The target was the aldehyde ferredoxin oxidoreductase C-terminal domain-containing protein from Bacteria, possibly one domain of it: MQHVWNGYHFLGGPTIAWAMECWEEGKLTMEDTGGIELKYGNAEAMVKITEMIAKREGFGEILAEGSKKAAEIIGRGTEEYLIP
The starting binder was a 65-residue minibinder of three helices: SNPREAVEIVMNSPEKRELREEAMRRVDEAIARGEDSDKALLKAAKKLYKKLGDLIFEKLDEMAA

Backbone model:
Amino acid sequence: MQHVWNGYHFLGGPTIAWAMECWEEGKLTMEDTGGIELKYGNAEAMVKITEMIAKREGFGEILAEGSKKAAEIIGRGTEEYLIP
Amino acid sequence: SNPREAVEIVMNSPEKRELREEAMRRVDEAIARGEDSDKALLKAAKKLYKKLGDLIFEKLDEMAA
């Protein structure tokens, strides 16, 4: 149940949007995401990220605490894309 | 503009909000029927993000016109 609730609350939400923007601005790498390209319109990538958040696996573990916490962990200017 | 602007407009749109609410309803209904929750989540996510991608490309086309 907790896995579903993690993913459920992130569906179409600001954390995934933040990650996508960071990728498009060149602030995330394949190492950060575990090989996932978070390009605009890449629905398959967004589904995979949702699964990873739900299960707290890899990059999903970092995102599961929200974009502010994720930006603190990652750094490298990703804080610039946080949505207030 | 650029793809960043199109994404921002779509993510703040009432259309995105409706798609998100539909995805949440689909998960809720599937779980209520006793379906596998992981499958329900991924199925709803796939439909949601496919439609969001369509909205983003539509917005990009509008901005280019």
């Amino acid at each position: 149940m907790q896995h579903v609730w993690n993913g459920y609350h992130f569906l179409g939400g600001p954390t995934i949007a933040w990650a996508m923007e960071c990728w498009e601005e060149g602030k995330l790498t394949m190492e950060d995401t575990g090989g996932i390209e978070l390009k605009y319109g890449n629905a398959e990538a967004m589904v995979k990220i949702t699964e990873m958040i739900a299960k707290r696996e890899g990059f999903g573990e970092i995102l599961a605490e929200g974009s502010k916490k994720a930006a603190e962990i990652i750094g490298r200017g990703t804080e610039e894309y946080l949505i207030p | 503009s650029n793809p960043r602007e199109a994404v921002e407009i779509v993510m703040n749109s009432p259309e995105k909000r409706e798609l998100r609410e539909e995805a949440m309803r689909r998960v809720d209904e599937a779980i209520a029927r006793g379906e596998d929750s992981d499958k329900a989540l991924l199925k709803a996510a796939k439909k949601l993000y496919k439609k969001l991608g369509d909205l983003i490309f539509e917005k990009l086309d509008e901005m280019a016109a």

The binder sat on a mostly nonpolar surface of the target. Helices supplied Tyr8, Phe10, Ile16, Ala17, Met20, Met46, Val47 and Ala54, along with the acidic residues Glu21, Glu25 and Glu51. Loops added Leu11, Gly12, Gly13, Tyr40 and Gly41. In the starting binder, helix 1 lay near the target's Tyr40 and Glu21, helix 2 near Tyr8 and Gly12, and helix 3 ran across the middle of the site. No assay was run: the structures and every effect on binding described here were computed by a model, not measured.

Evaluated V7M, I31V and L60I together. This binder was predicted to bind more strongly than the running best, which was then the starting sequence, and all three mutations were carried forward. On helix 1, Val7 had touched the target's Tyr40; Met7 kept that contact and added Met20. The longer nonpolar side chain probably suited this greasy patch. Positions 31 and 60 had no steady target contact before or after, and the three effects were not separated.

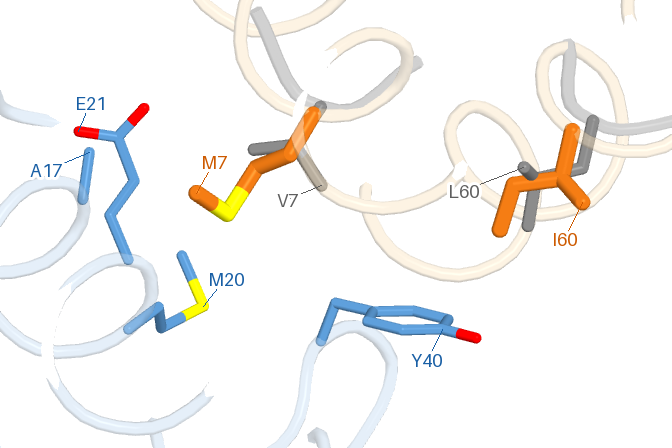
Close-up of V7M and L60I, with the old side chains in gray, the new ones in orange and the target's Ala17, Met20, Glu21 and Tyr40 in blue. In every panel, a dashed line is a polar contact in that particular model; the text counts only contacts that most of the models share.

Regarding the target, the Y49V variant was predicted to be a far worse binder than the running best, which stayed as it was. Tyr49, in helix 3, had lain against the target's Gly12, Ala43 and Met46 and hydrogen-bonded to the backbone of Gly12. For Val49 the model found no dependable placement. Valine is smaller and its side chain cannot hydrogen-bond, which may explain the drop.

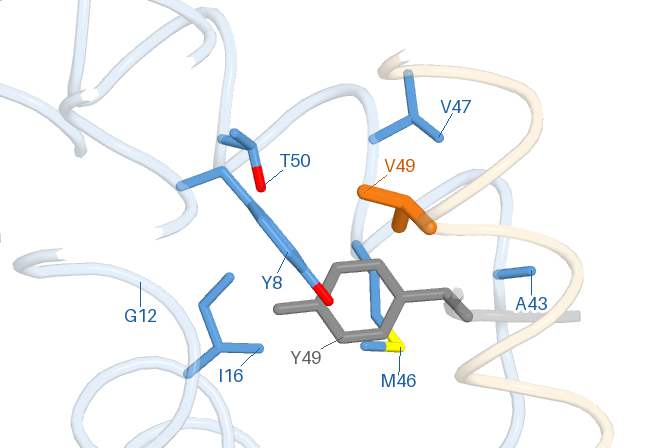
Close-up of Y49V with the target's Tyr8, Gly12, Ile16, Ala43, Met46, Val47 and Thr50.

After K50R, the binder was predicted to bind much tighter, and the mutation was carried forward. Lys50, in helix 3, had made only slight contact with the target's Ala43, whereas Arg50 lay against Val47. Elsewhere, the binder's Ala23 reached Leu11 and its Leu42 reached Thr50 and Ala54, while Met11 lost Ala17 and Arg20 lost a hydrogen bond to the backbone of His9. Glu8 also no longer sat close to the like-charged Glu21. Arginine's larger side chain probably helped it reach Val47.

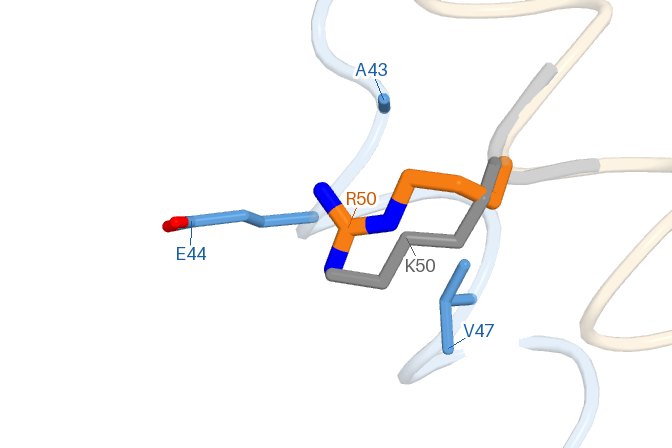
Close-up of K50R, the old binder laid onto the new pose, with the target's Ala43, Glu44 and Val47.

In comparison to the running best, the binder carrying L41V showed a predicted loss of affinity for the target, so Leu41 was kept. This helix 3 residue had touched the target's Val4, Gly7 and Leu11; Val41 held no steady contact with any of them. The shorter side chain probably left part of this nonpolar surface uncovered.

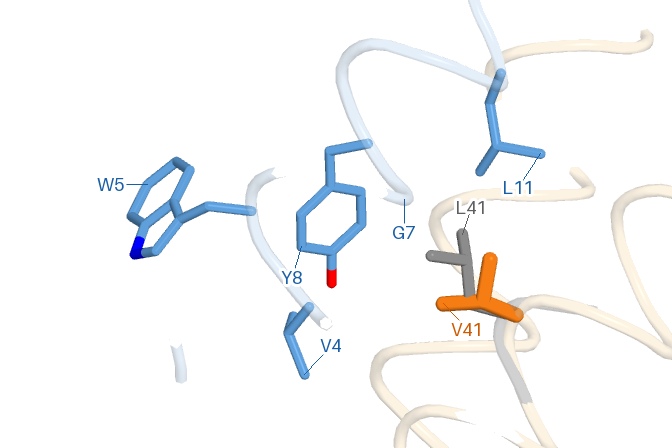
Close-up of L41V with the target's Val4, Trp5, Gly7, Tyr8 and Leu11.

Evaluated K46S. This binder was predicted to bind more weakly than the running best, and Lys46 stayed. In helix 3, Lys46 had rested on the target's Val47, which Ser46 hardly met, probably because serine is much shorter. Other contacts also moved. Met7 gained Glu21 and Met11 gained Ala17, but Ala23 lost Leu11, Leu42 lost Thr50 and Ala54, and Glu8 again came near the like-charged Glu21.

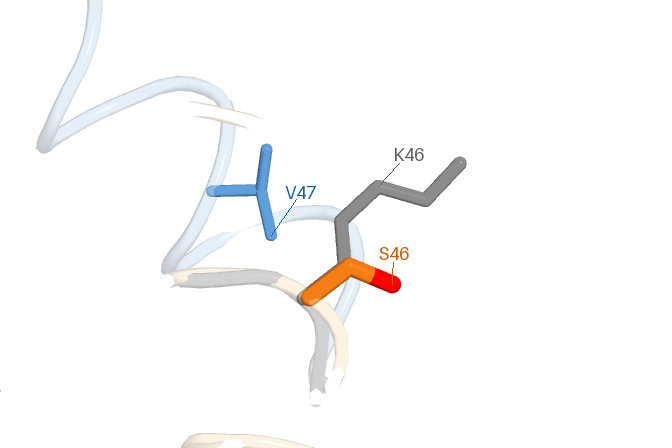
Close-up of K46S, the old binder laid onto the new pose, with the target's Val47.

Regarding the target, the D61E variant was predicted to be a better binder than the running best, and Glu61 was carried forward. Position 61, near the end of helix 3, had no steady target contact with either residue, and the mutation kept the negative charge. The recorded change was on helix 1, where Met7 gained the target's Ala17 and Met20. How position 61 would cause that is not explained by the contacts.

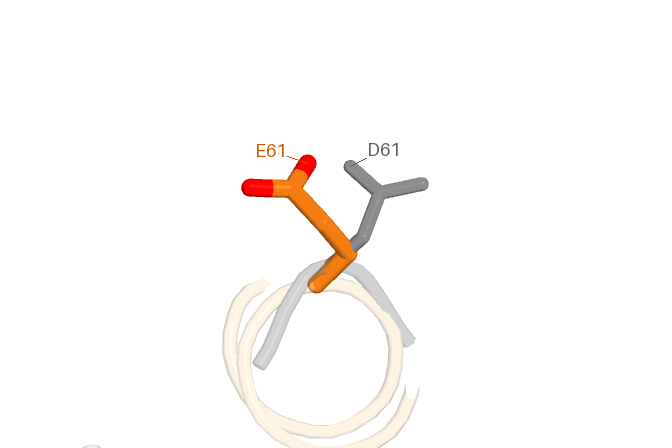
Close-up of D61E, where no target residue is close enough to be drawn.

After M7I, the binder was predicted to bind far more loosely, and Met7 was retained. Met7, in helix 1, had touched the target's Ala17, Met20 and Tyr40, but Ile7 could not be placed reliably. Isoleucine is also nonpolar, so greasiness alone did not seem to be enough; its shorter reach may have been the problem.

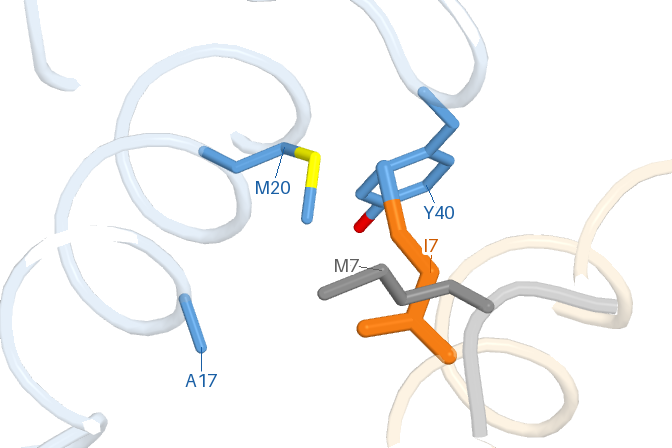
Close-up of M7I with the target's Ala17, Met20 and Tyr40.

In comparison to the running best, the binder carrying R20K, L42T and Y49K showed a large predicted loss of affinity for the target, and none of the three was kept. Arg20, in helix 2, had covered the target's Leu11 and Gly12. In helix 3, Leu42 had touched Thr50, Glu51 and Ala54, while Tyr49 had lain among Phe10, Gly13, Ile16, Met46 and Thr50 and hydrogen-bonded to the backbone of Phe10 and Gly13. None of the replacements had a trustworthy pose. Placing polar or charged groups at two largely nonpolar contacts may have hurt, but the blame cannot be divided.

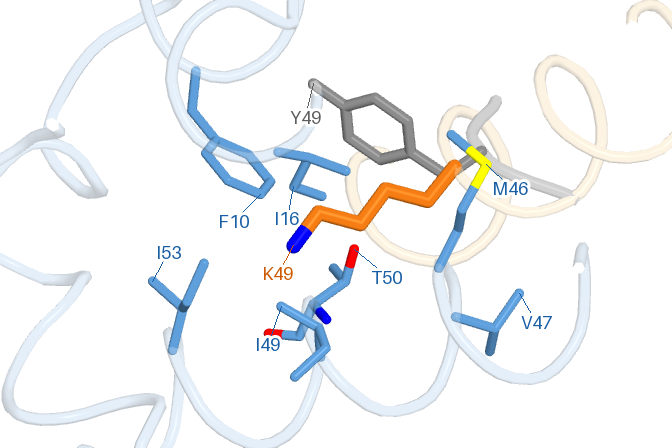
Close-up of Y49K, the variant laid onto the earlier design's pose, with the target's Phe10, Ile16, Met46, Val47, Ile49, Thr50 and Ile53.

Evaluated G53A. This binder was predicted to bind far more weakly than the running best, and Gly53 stayed. This helix 3 glycine had only grazed the target's Gly41, Ala43 and Met46, and the model gave no reliable position for Ala53. Even one added methyl group may have been too bulky so close to the target.

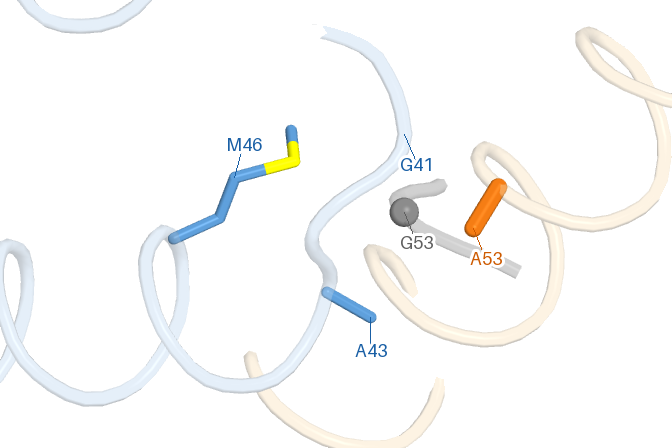
Close-up of G53A with the target's Gly41, Ala43 and Met46.

Regarding the target, the K16S variant was predicted to be a worse binder than the running best, and Lys16 stayed. At the start of helix 2, Lys16 had touched the target's Gly12 and hydrogen-bonded to its backbone. Ser16 hydrogen-bonded to Tyr8 instead, including through its own backbone, and the whole pose shifted. Met11 gained Tyr8, and Arg20 exchanged Leu11 and Gly12 for Gly7 and Tyr8, while Met7 lost Ala17. Serine was probably too short to keep the Gly12 contact.

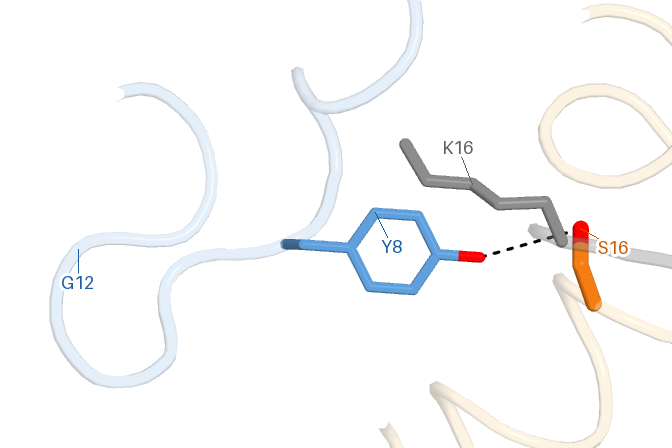
Close-up of K16S with the target's Tyr8 and Gly12.

After P3I, K16A, A45L and R50K, the binder was predicted to bind far more loosely, and all four were dropped. Pro3 had touched the target's Tyr40, Lys16 had held the backbone of Gly12, Ala45 had met Phe10, and Arg50 had lain on Val47 while forming a salt bridge with Glu44. The model was unsure where any of the four new residues sat. Alanine cannot make the side-chain hydrogen bond that lysine made, but the share of each mutation in the loss is unknown.

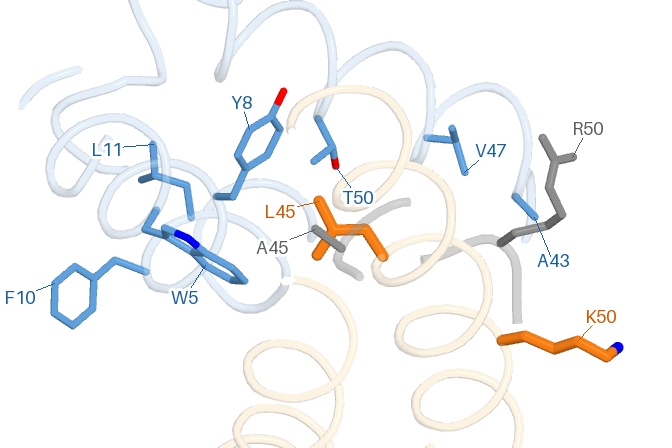
Close-up of A45L and R50K with the target's Trp5, Tyr8, Phe10, Leu11, Ala43, Val47 and Thr50.

In comparison to the running best, the binder carrying M11W, L48I, Y49H and D54I showed a predicted gain in affinity for the target, and all four were carried forward. Met11, in helix 1, had only skimmed Gly12 and Gly13; Trp11 touched Gly12, Ile16, Ala17, Met20 and Met46. In helix 3, His49 kept Ile16, Met46 and Thr50, hydrogen-bonded to Thr50 and to the backbone of Phe10 and Gly12, and gave up direct packing against Phe10 and Gly13. Ile48 had less contact with Leu11 than Leu48 did, and position 54 only skirted Ala43 either way. Arg20 and Leu41 gained contacts, while Val27 and Asp28 lost theirs with Tyr8. The large aromatic Trp11 may have helped most, though no variant isolated it.

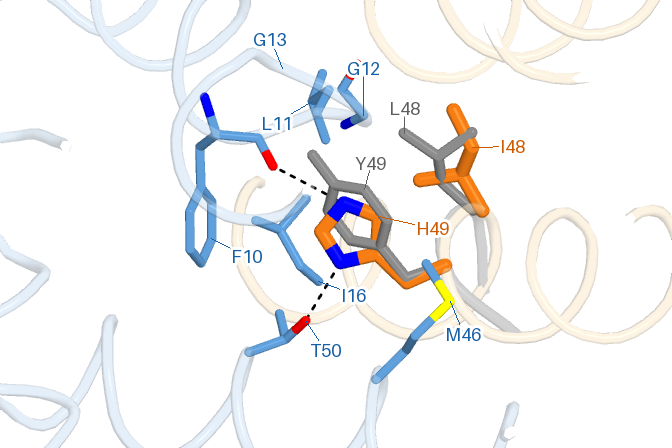
Close-up of Y49H and L48I with the target's Phe10, Leu11, Gly12, Gly13, Ile16, Met46 and Thr50.

Evaluated A45G. This binder was predicted to bind far more weakly than the running best, and Ala45 stayed. In helix 3, Ala45 had touched the target's Phe10, while Gly45 had no pose that could be trusted. Glycine has no side chain to offer the aromatic ring, which may account for part of the loss.

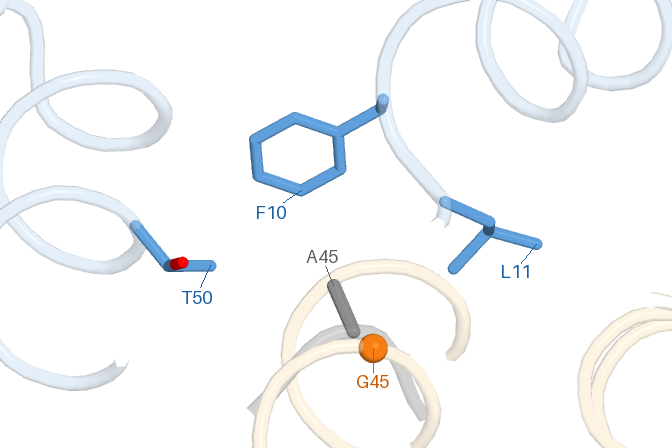
Close-up of A45G, the variant laid onto the earlier design's pose, with the target's Phe10, Leu11 and Thr50.

Regarding the target, the K46Y variant was predicted to be a far worse binder than the running best, so Lys46 remained. By this point Lys46 both touched the target's Val47 and formed a salt bridge with Glu51. Tyr46 was not placed with any certainty. Tyrosine lacks the positive charge needed to pair with Glu51, a likely part of the loss.

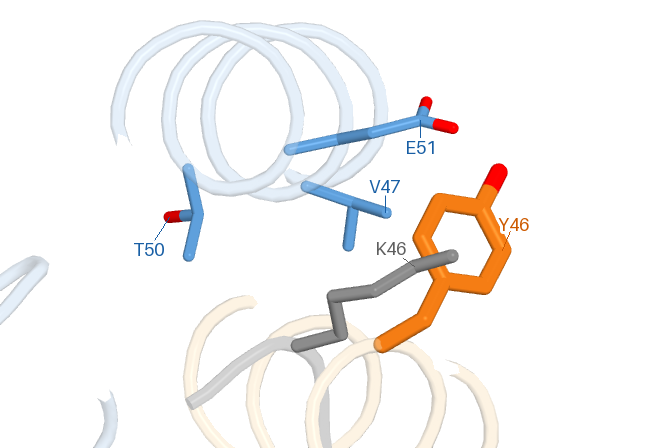
Close-up of K46Y with the target's Val47, Thr50 and Glu51.

After M7I, M24Q, V31E and G53N, the binder was predicted to bind far more loosely, and none was kept. Met7 had covered Ala17, Met20 and Tyr40; Met24, in helix 2, had touched Gly7 and Leu11; Gly53 had sat lightly beside Gly41, Ala43 and Met46; and Val31 had no steady target contact. All four replacements lacked a dependable placement. M7I had already been costly alone, so the effects of the other three remain unclear.

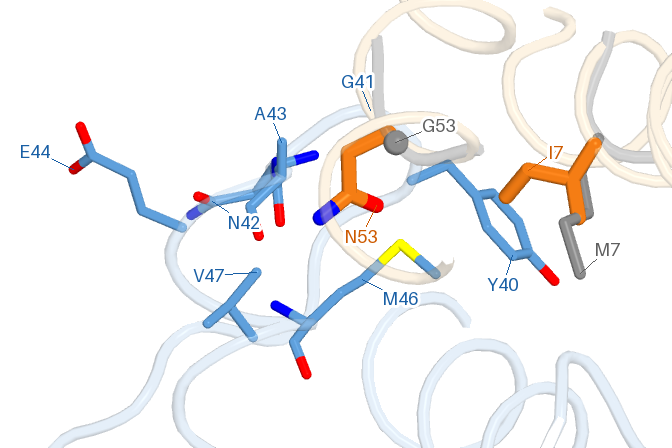
Close-up of M7I and G53N, the variant laid onto the earlier design's pose, with the target's Tyr40, Gly41, Asn42, Ala43, Glu44, Met46 and Val47.

In comparison to the running best, the binder carrying M7I, M24Q and H49V showed a large predicted loss of affinity for the target, and the running best was unchanged. Met7 and Met24 had the contacts just described, and His49 had touched Ile16, Met46 and Thr50 while hydrogen-bonding to Thr50 and to the backbone of Phe10 and Gly12. No new side chain could be located with confidence. Valine cannot replace histidine's side-chain hydrogen bonds, but the three effects were not separated.

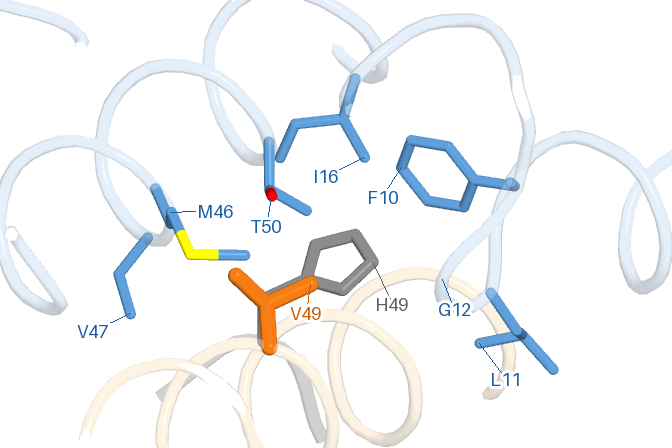
Close-up of H49V, the variant laid onto the earlier design's pose, with the target's Phe10, Leu11, Gly12, Ile16, Met46, Val47 and Thr50.

Evaluated L41F. This binder was predicted to bind far more weakly than the running best, and Leu41 stayed. Leu41 had touched the target's Asn6, Phe10 and Leu11, but the model could not settle on a position for Phe41. Phenylalanine is nonpolar too, so its larger size is the likelier difficulty.

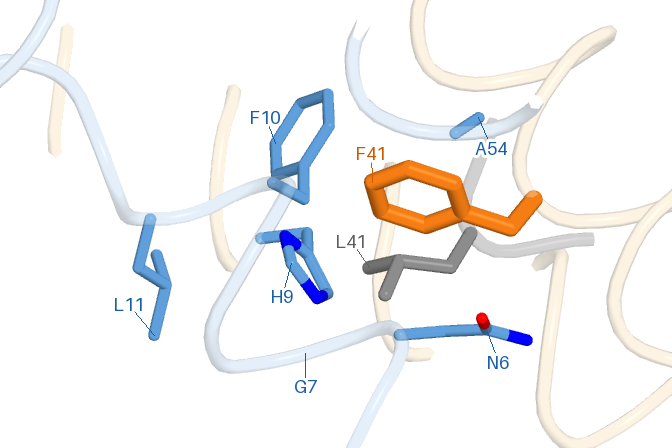
Close-up of L41F with the target's Asn6, Gly7, His9, Phe10, Leu11 and Ala54.

The overall best was therefore the binder carrying V7M, M11W, I31V, L48I, Y49H, K50R, D54I, L60I and D61E, predicted to bind far more strongly than the start: SNPREAMEIVWNSPEKRELREEAMRRVDEAVARGEDSDKALLKAAKKIHRKLGILIFEKIEEMAA

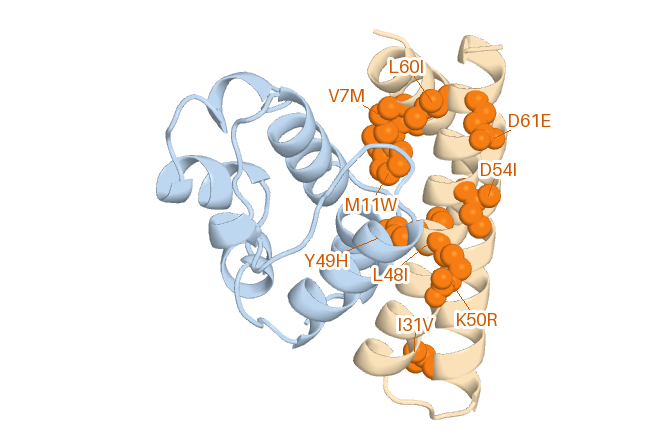
The whole final complex, with the target in pale blue, the binder in pale orange and the side chains that differ from the start as orange spheres.

Taken together, the predictions favored a binder that covers the target's nonpolar surface with side chains of closely matched size. On helix 1, they favored methionine at position 7 over isoleucine, against Ala17, Met20 and Tyr40, and tryptophan at 11 appeared in the best design, though its own effect was not isolated. On helix 2, lysine at 16 was favored for reaching the backbone of Gly12. Arg20 and Met24 also made contacts there, but they were replaced only in combinations.

Helix 3 was the most sensitive. Position 41 favored leucine over both the smaller valine and the larger phenylalanine. Position 45 favored alanine over glycine, and leucine there appeared only in a failed combination. Position 46 favored lysine, long enough to reach Val47 and charged to pair with Glu51, and position 50 favored arginine over lysine. Position 49 called for a ring that can also hydrogen-bond: tyrosine and histidine both served, whereas valine in place of tyrosine was costly. Position 53 favored glycine, with even alanine predicted to be harmful. The predictions advised against shortening the lysines at 16 and 46, adding bulk at 53 or changing the size of Leu41. The benefit of D61E, away from the target, remained unexplained.